# Shaping a minibinder against a plasmid stabilization protein

The starting design is an 86-residue minibinder that rests its third and fourth helices against a plasmid stabilization protein from Planctomycetota.

Target sequence, possibly a single domain of the protein: MTYTVVWKPAAEDELARMWTDAADRAAVTAAANDIDRLLGSSPHDQGESRSGAVRVMFLHPLGVFFHTEDEDRIVSVLRVWRVT

Starting binder: DEEFDFERAGRQFLELLRKNGLGISEERLRRAAEDPEALLDIVADIQNEAPDSPESQLILAIVKRAIQEDLEEFVRAFKKALEEAQ

This is the structural model for those sequences.
Amino acid sequence: MTYTVVWKPAAEDELARMWTDAADRAAVTAAANDIDRLLGSSPHDQGESRSGAVRVMFLHPLGVFFHTEDEDRIVSVLRVWRVT
Amino acid sequence: DEEFDFERAGRQFLELLRKNGLGISEERLRRAAEDPEALLDIVADIQNEAPDSPESQLILAIVKRAIQEDLEEFVRAFKKALEEAQ
Repeated sequence: MTYTVVWKPAAEDELARMWTDAADRAAVTAAANDIDRLLGSSPHDQGESRSGAVRVMFLHPLGVFFHTEDEDRIVSVLRVWRVT
Repeated sequence: DEEFDFERAGRQFLELLRKNGLGISEERLRRAAEDPEALLDIVADIQNEAPDSPESQLILAIVKRAIQEDLEEFVRAFKKALEEAQ
């Protein structure tokens, strides 16, 4: 079951900014890649939600808000921030 | 485990947004009261601008708990808080 993961422009800009400023850029890159992979393969196993609303997922050092569209098999990463 | 008090959380969230001088316009607050994604945009902006502040950490904790319980109910509680504060 494979979903297309789309990182919204705001999330892409936030990720790029965090990467540029990060003390450990490899950790930021690895977390972003893992988030993309997990959301592409099993988005319903990630994060928390009571209904088809936006979910939150944490994968150190990142947090993301994301939304899943099951009929289109799209996961949208809406925002990303650094978790301390 | 204590039950989550949506109305108290909504008032706390509004209070934090207004008291900290974060530059969030009333128009933006009204949109957040109607749209969970608009509310989460405010949260993400705060996390990115001041990730280490006690206020930002408290805001994220409230919203994380609201997402765990029922984000749409939290948005309704925030709307009520906003209307009452006028």

The binder covers strand residues of the target, including Val54, Val56, Phe58, Phe65, Arg79 and Trp81, and reaches the target's helical Glu14. All structures here, and all verdicts on whether binding strengthens, weakens or holds, come from computation rather than measurement. Each step changes the template, meaning the best binder so far, and is compared with it.

## Helices 3 and 4 against the strands

What does glutamate in place of Asp45 do?

Prediction: Affinity falls sharply. In the template, this helix 3 aspartate forms a salt bridge with target Arg79 while lying near the like-charged target Glu14. The variant cannot be placed reliably. Since the charge is unchanged, the extra length may upset that balance.

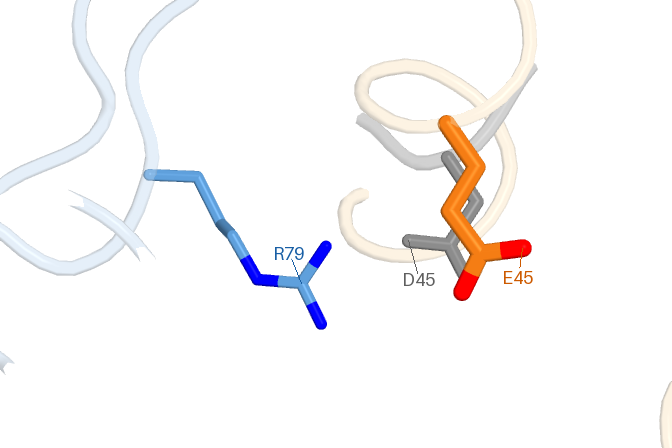
Glutamate (orange) in place of Asp45 (gray), with target Arg79 (blue). These views use one predicted model apiece and draw its polar contacts as dashes; the text follows the consensus of the predictions, so the two can differ.

How does lysine in place of Leu60 fare?

Prediction: There is a large fall in affinity. Leu60, on helix 4, lies against target Trp81, and the variant has no dependable binding position. A flexible, charged side chain probably covers the ring less well.

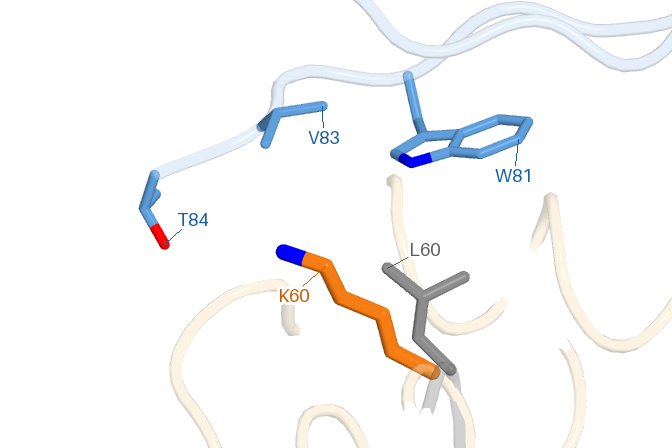
Lysine in place of Leu60, overlaid on the template's pose, with target Trp81, Val83 and Thr84.

What about arginine in place of Ile67?

Prediction: Affinity falls. Ile67, further along helix 4, makes a nonpolar contact with target Val56. Arginine leaves the docking uncertain, perhaps because its charge is costly to bury there.

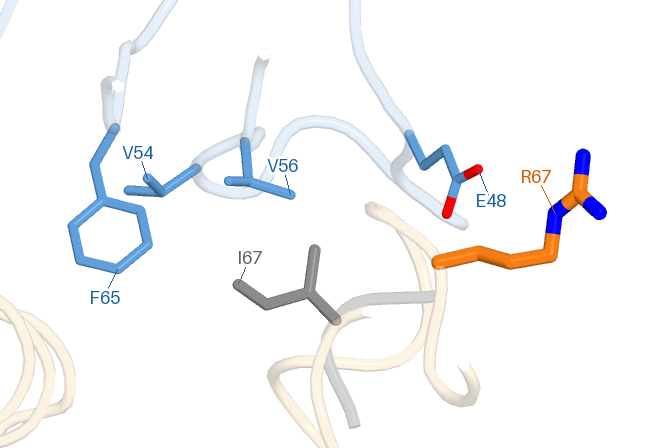
Arginine in place of Ile67, overlaid on the template's pose, with target Val54, Val56 and Phe65.

## Around target Val54 and Phe65

What follows from lysine in place of Leu40 together with tyrosine in place of Glu69?

Prediction: Affinity falls steeply, and no trustworthy complex emerges. In the template, Leu40 on helix 3 touches target Val54 and Phe65, while Glu69 on helix 4 hydrogen-bonds through its backbone to target Arg50. Charge on the nonpolar patch is a plausible cause, but either change could contribute.

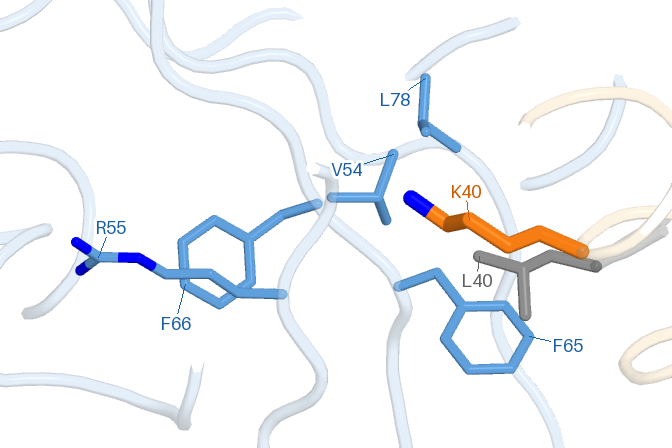
Lysine in place of Leu40, overlaid on the template's pose, with target Val54, Phe65 and Leu78.

And phenylalanine in place of Leu40?

Prediction: Affinity falls, with the binder's placement in doubt. Phenylalanine is hydrophobic too, so its rigid ring may fit target Val54 and Phe65 less well than leucine's branched tip. The starting design remains the template.

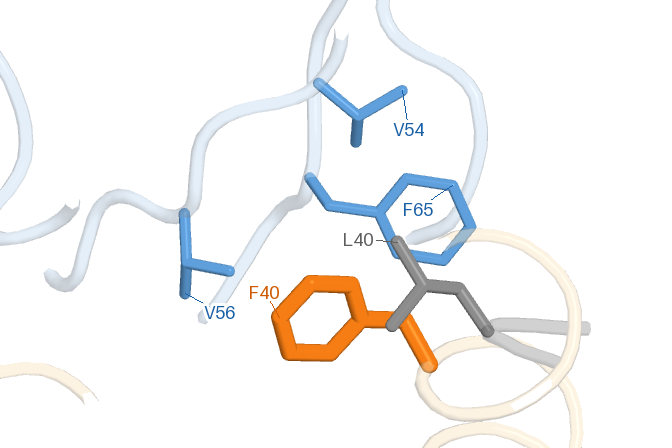
Phenylalanine in place of Leu40, with target Val54, Val56 and Phe65.

## Around target Phe58, Phe65 and Trp81

What is the effect of isoleucine in place of Lys64?

Prediction: Affinity rises sharply, and this variant becomes the template. Both residues lean from helix 4 onto target Phe58, but isoleucine brings no charge, which likely suits the aromatic surface. Binder Gln68 also gains a backbone-to-backbone hydrogen bond with target Arg50, while binder Glu37 leaves target Val54.

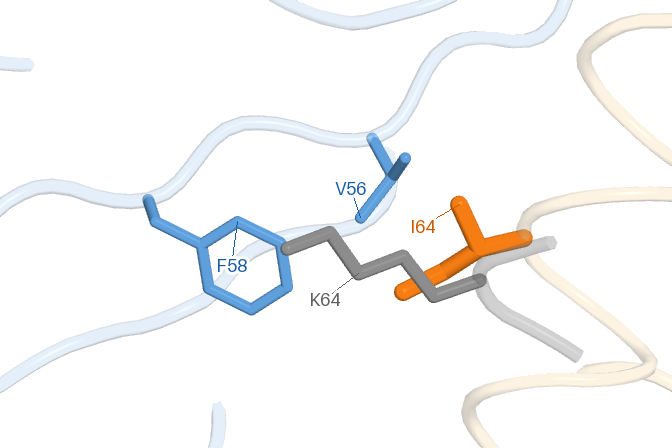
Isoleucine in place of Lys64, with target Val56 and Phe58.

What comes of leucine in place of Gln47 with glycine in place of Asp52?

Prediction: Affinity rises, and both changes are kept. Leu47, on helix 3, retains glutamine's contact with target Trp81 and may be a better nonpolar partner for it. In the loop, Asp52 only grazes target Thr84, and glycine makes no lasting contact. Binder Val63 now meets target Phe65, though binder Gln68 loses its hydrogen bond to target Glu48. Neither change can be credited alone.

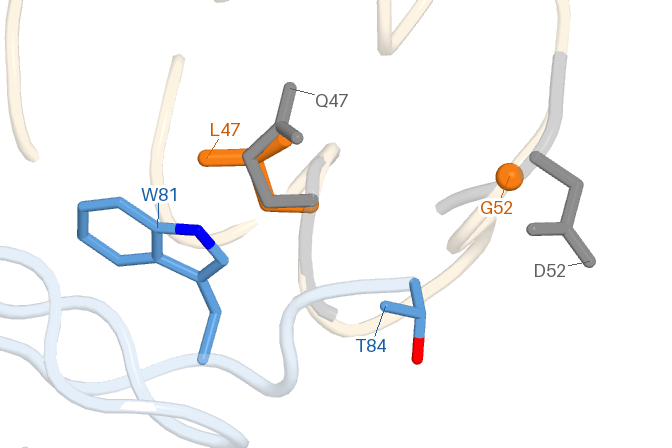
Leucine in place of Gln47 and glycine in place of Asp52, with target Trp81 and Thr84.

How do methionine in place of Asp45 and threonine in place of Asn48 perform?

Prediction: The fall in affinity is large, with no reliable docking. In the template, Asn48 on helix 3 hydrogen-bonds to target Glu14 and the backbone of target Val80, and rests against target Trp81. Threonine may be too short for this, and methionine cannot replace Asp45's salt bridge to target Arg79.

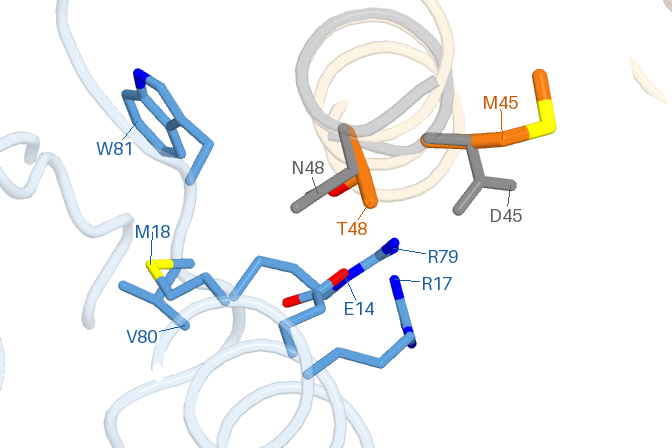
Methionine in place of Asp45 and threonine in place of Asn48, overlaid on the template's pose, with target Glu14, Arg79, Val80 and Trp81.

What happens with phenylalanine in place of Val63 and valine in place of Ile64?

Prediction: Affinity rises, so the pair joins the template. Phe63 keeps the contact with target Phe65, and Val64 touches target Val56 as well as Phe58. Binder Leu47, Leu60 and Ile67 gain contacts with target Phe65, Trp81 and Val54, respectively. Together, the larger and smaller side chains seem to seat helix 4 more snugly.

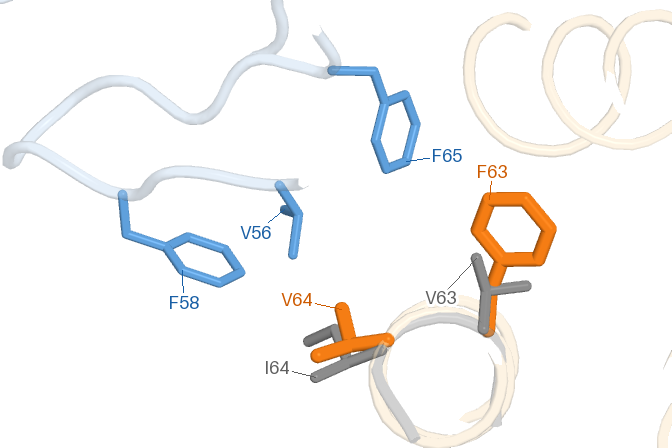
Phenylalanine in place of Val63 and valine in place of Ile64, with target Val56, Phe58 and Phe65.

## Along helix 3

Where does tyrosine in place of Leu40 lead?

Prediction: Affinity falls. Tyrosine keeps leucine's contacts and extends to target Leu78 and Arg79, but binder Leu47 and Ile67 both lose target Phe65. As with phenylalanine, the ring may be too bulky, loosening the packing around it.

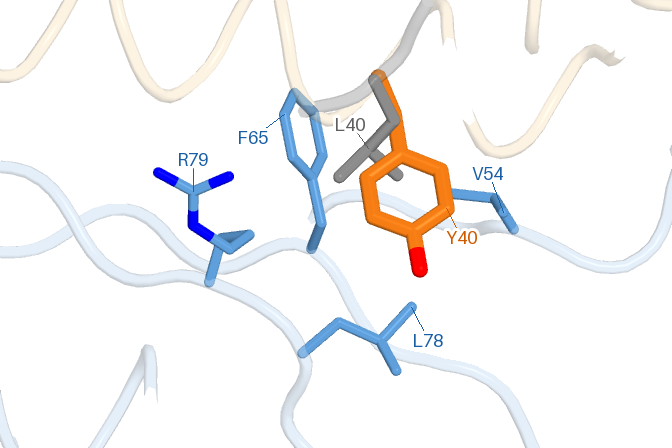
Tyrosine in place of Leu40, with target Val54, Phe65, Leu78 and Arg79.

What does glutamate in place of Asn48 bring?

Prediction: Affinity falls a long way. Asparagine's hydrogen bonds and its contact with target Trp81 disappear. Glutamate forms a salt bridge with target Arg17 but sits near the negative target Glu14, and it lacks an amide to donate hydrogen bonds. Binder Leu47 also loses target Phe65. A new hydrogen bond from binder Asp70 to target Ser51 apparently cannot compensate.

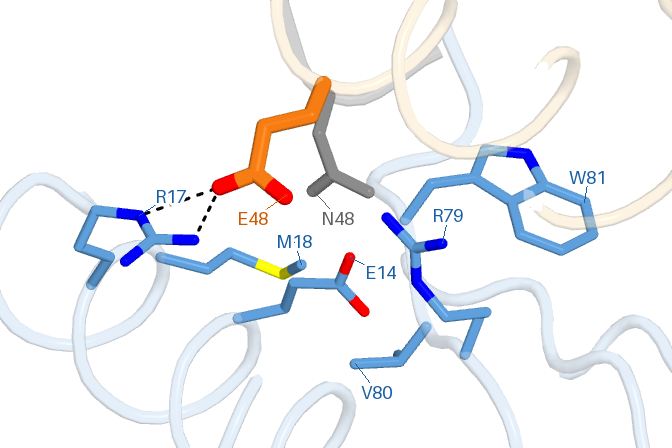
Glutamate in place of Asn48, with target Glu14, Arg17, Val80 and Trp81.

What about leucine in place of Val43 plus phenylalanine in place of Asn48?

Prediction: Affinity falls heavily, and the arrangement of the complex is uncertain. Val43 normally touches target Phe65, where leucine might crowd. Phenylalanine cannot make Asn48's side-chain hydrogen bonds, a likely factor, though the two effects are not separated.

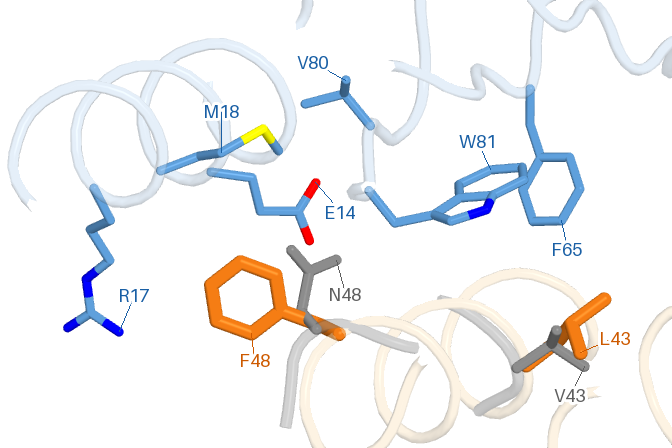
Leucine in place of Val43 and phenylalanine in place of Asn48, with target Glu14, Phe65, Val80 and Trp81.

## Helix 4 over target Phe65

How do tyrosine in place of Phe63 and leucine in place of Ile67 compare?

Prediction: Affinity holds about steady, and the template stays. Tyr63 still meets target Phe65, whereas Leu67 keeps target Val54 but loses Val56 and Phe65. Binder Leu40 gains target Leu78, and binder Asp41 loses its backbone hydrogen bond to target Arg79. Preserving aromatic and aliphatic character may explain the tolerance.

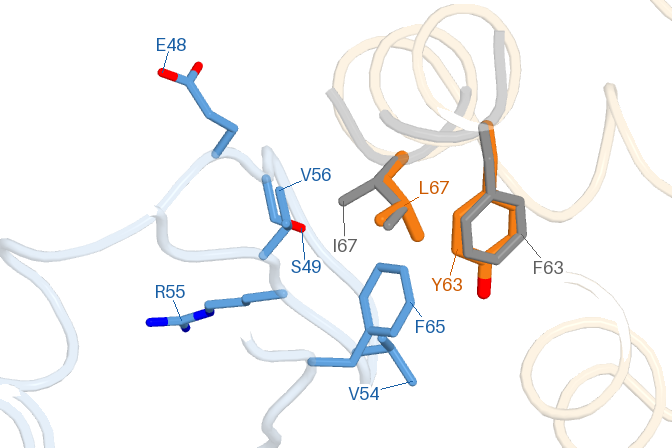
Tyrosine in place of Phe63 and leucine in place of Ile67, with target Val54, Val56 and Phe65.

And histidine in place of Phe63?

Prediction: Affinity falls. The smaller, more polar ring makes no steady contact, and the binder shifts. Binder Gln57 picks up target Arg82, Val83 and Thr84, but binder Leu47 loses target Phe65, Leu60 loses target Trp81, and Asp41 loses its backbone bond to target Arg79. A larger, less polar ring appears to steady this region.

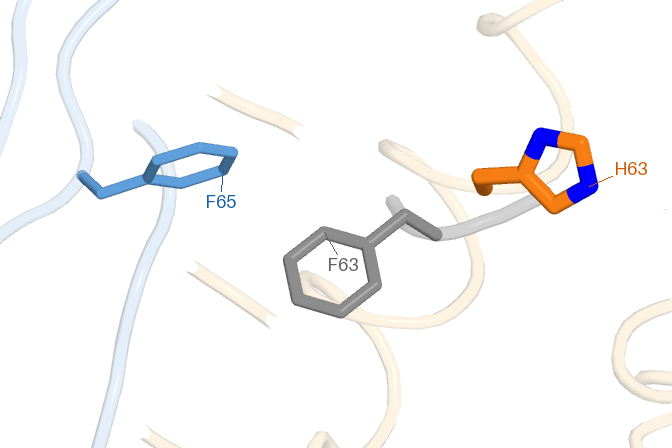
Histidine in place of Phe63, with target Phe65.

## Helix 3 and the adjoining loop

What results from glycine in place of Ala44 with glutamate in place of Asn48?

Prediction: Affinity falls sharply. Glycine trades alanine's packing against target Phe65 and Arg79 for a backbone hydrogen bond to that arginine. The new glutamate again pairs with target Arg17, sits near target Glu14 and forfeits asparagine's bonds. It causes a large fall alone, so glycine's own effect is unclear.

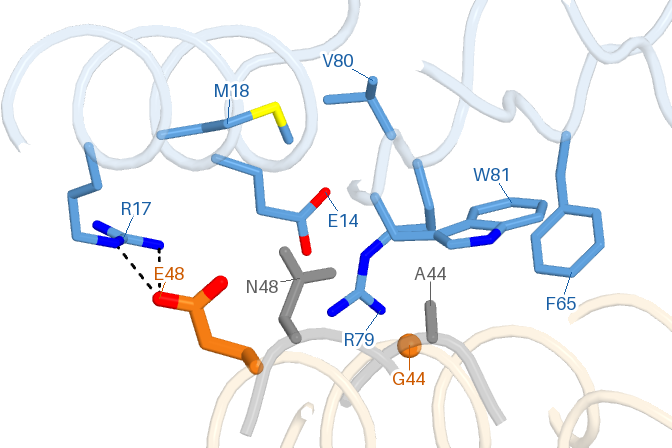
Glycine in place of Ala44 and glutamate in place of Asn48, with target Glu14, Arg17, Phe65 and Arg79.

What does glutamine in place of Pro51 do?

Prediction: Affinity is essentially unchanged, and the template stays. The loop proline only brushes target Arg82 and Thr84, while glutamine rests on Arg82 and hydrogen-bonds to its backbone. The contacts do not explain why this brings no gain.

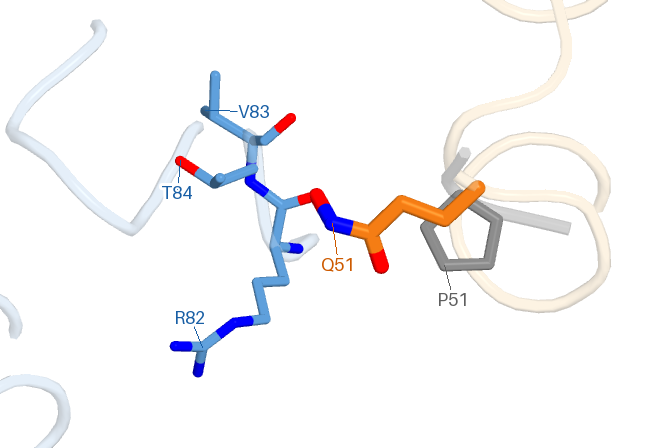
Glutamine in place of Pro51, with target Arg82, Val83 and Thr84.

## What the target wants

The best design carries Leu47, Gly52, Phe63 and Val64. Its predicted affinity is far above the starting design's, and its interface is modelled with confidence.

Final binder: DEEFDFERAGRQFLELLRKNGLGISEERLRRAAEDPEALLDIVADILNEAPGSPESQLILAIFVRAIQEDLEEFVRAFKKALEEAQ

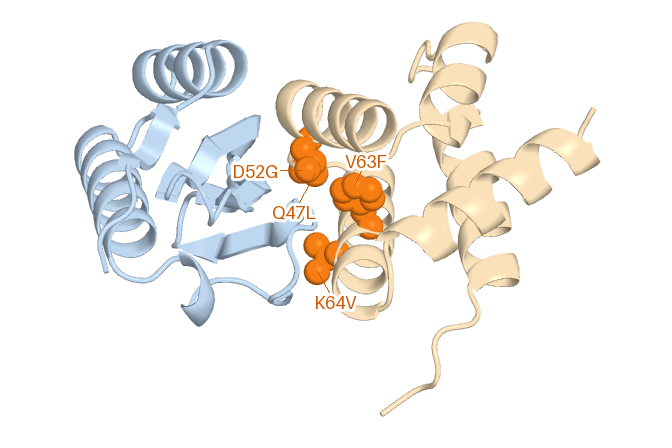
The final complex, with the target pale blue, the binder pale orange and side chains that differ from the start as orange spheres.

The predictions favor nonpolar cover for the target's Val54, Val56, Phe58, Phe65 and Trp81. On the binder, that means leucine at 40, 47 and 60, a large aromatic ring at 63, and branched aliphatic residues at 64 and 67, alongside the small Val43 and Ala44. Leu47, Phe63 and Val64 each arrive with a second change, so their individual worth is less certain.

They also favor keeping the binder's polar anchors: Asp41 and Asp45 paired with target Arg79, and Asn48 bonded to target Glu14 and the Val80 backbone. They weigh against positive charge at 60, 64 or 67, aromatic rings at 40, histidine at 63, and glutamate at 45 or 48.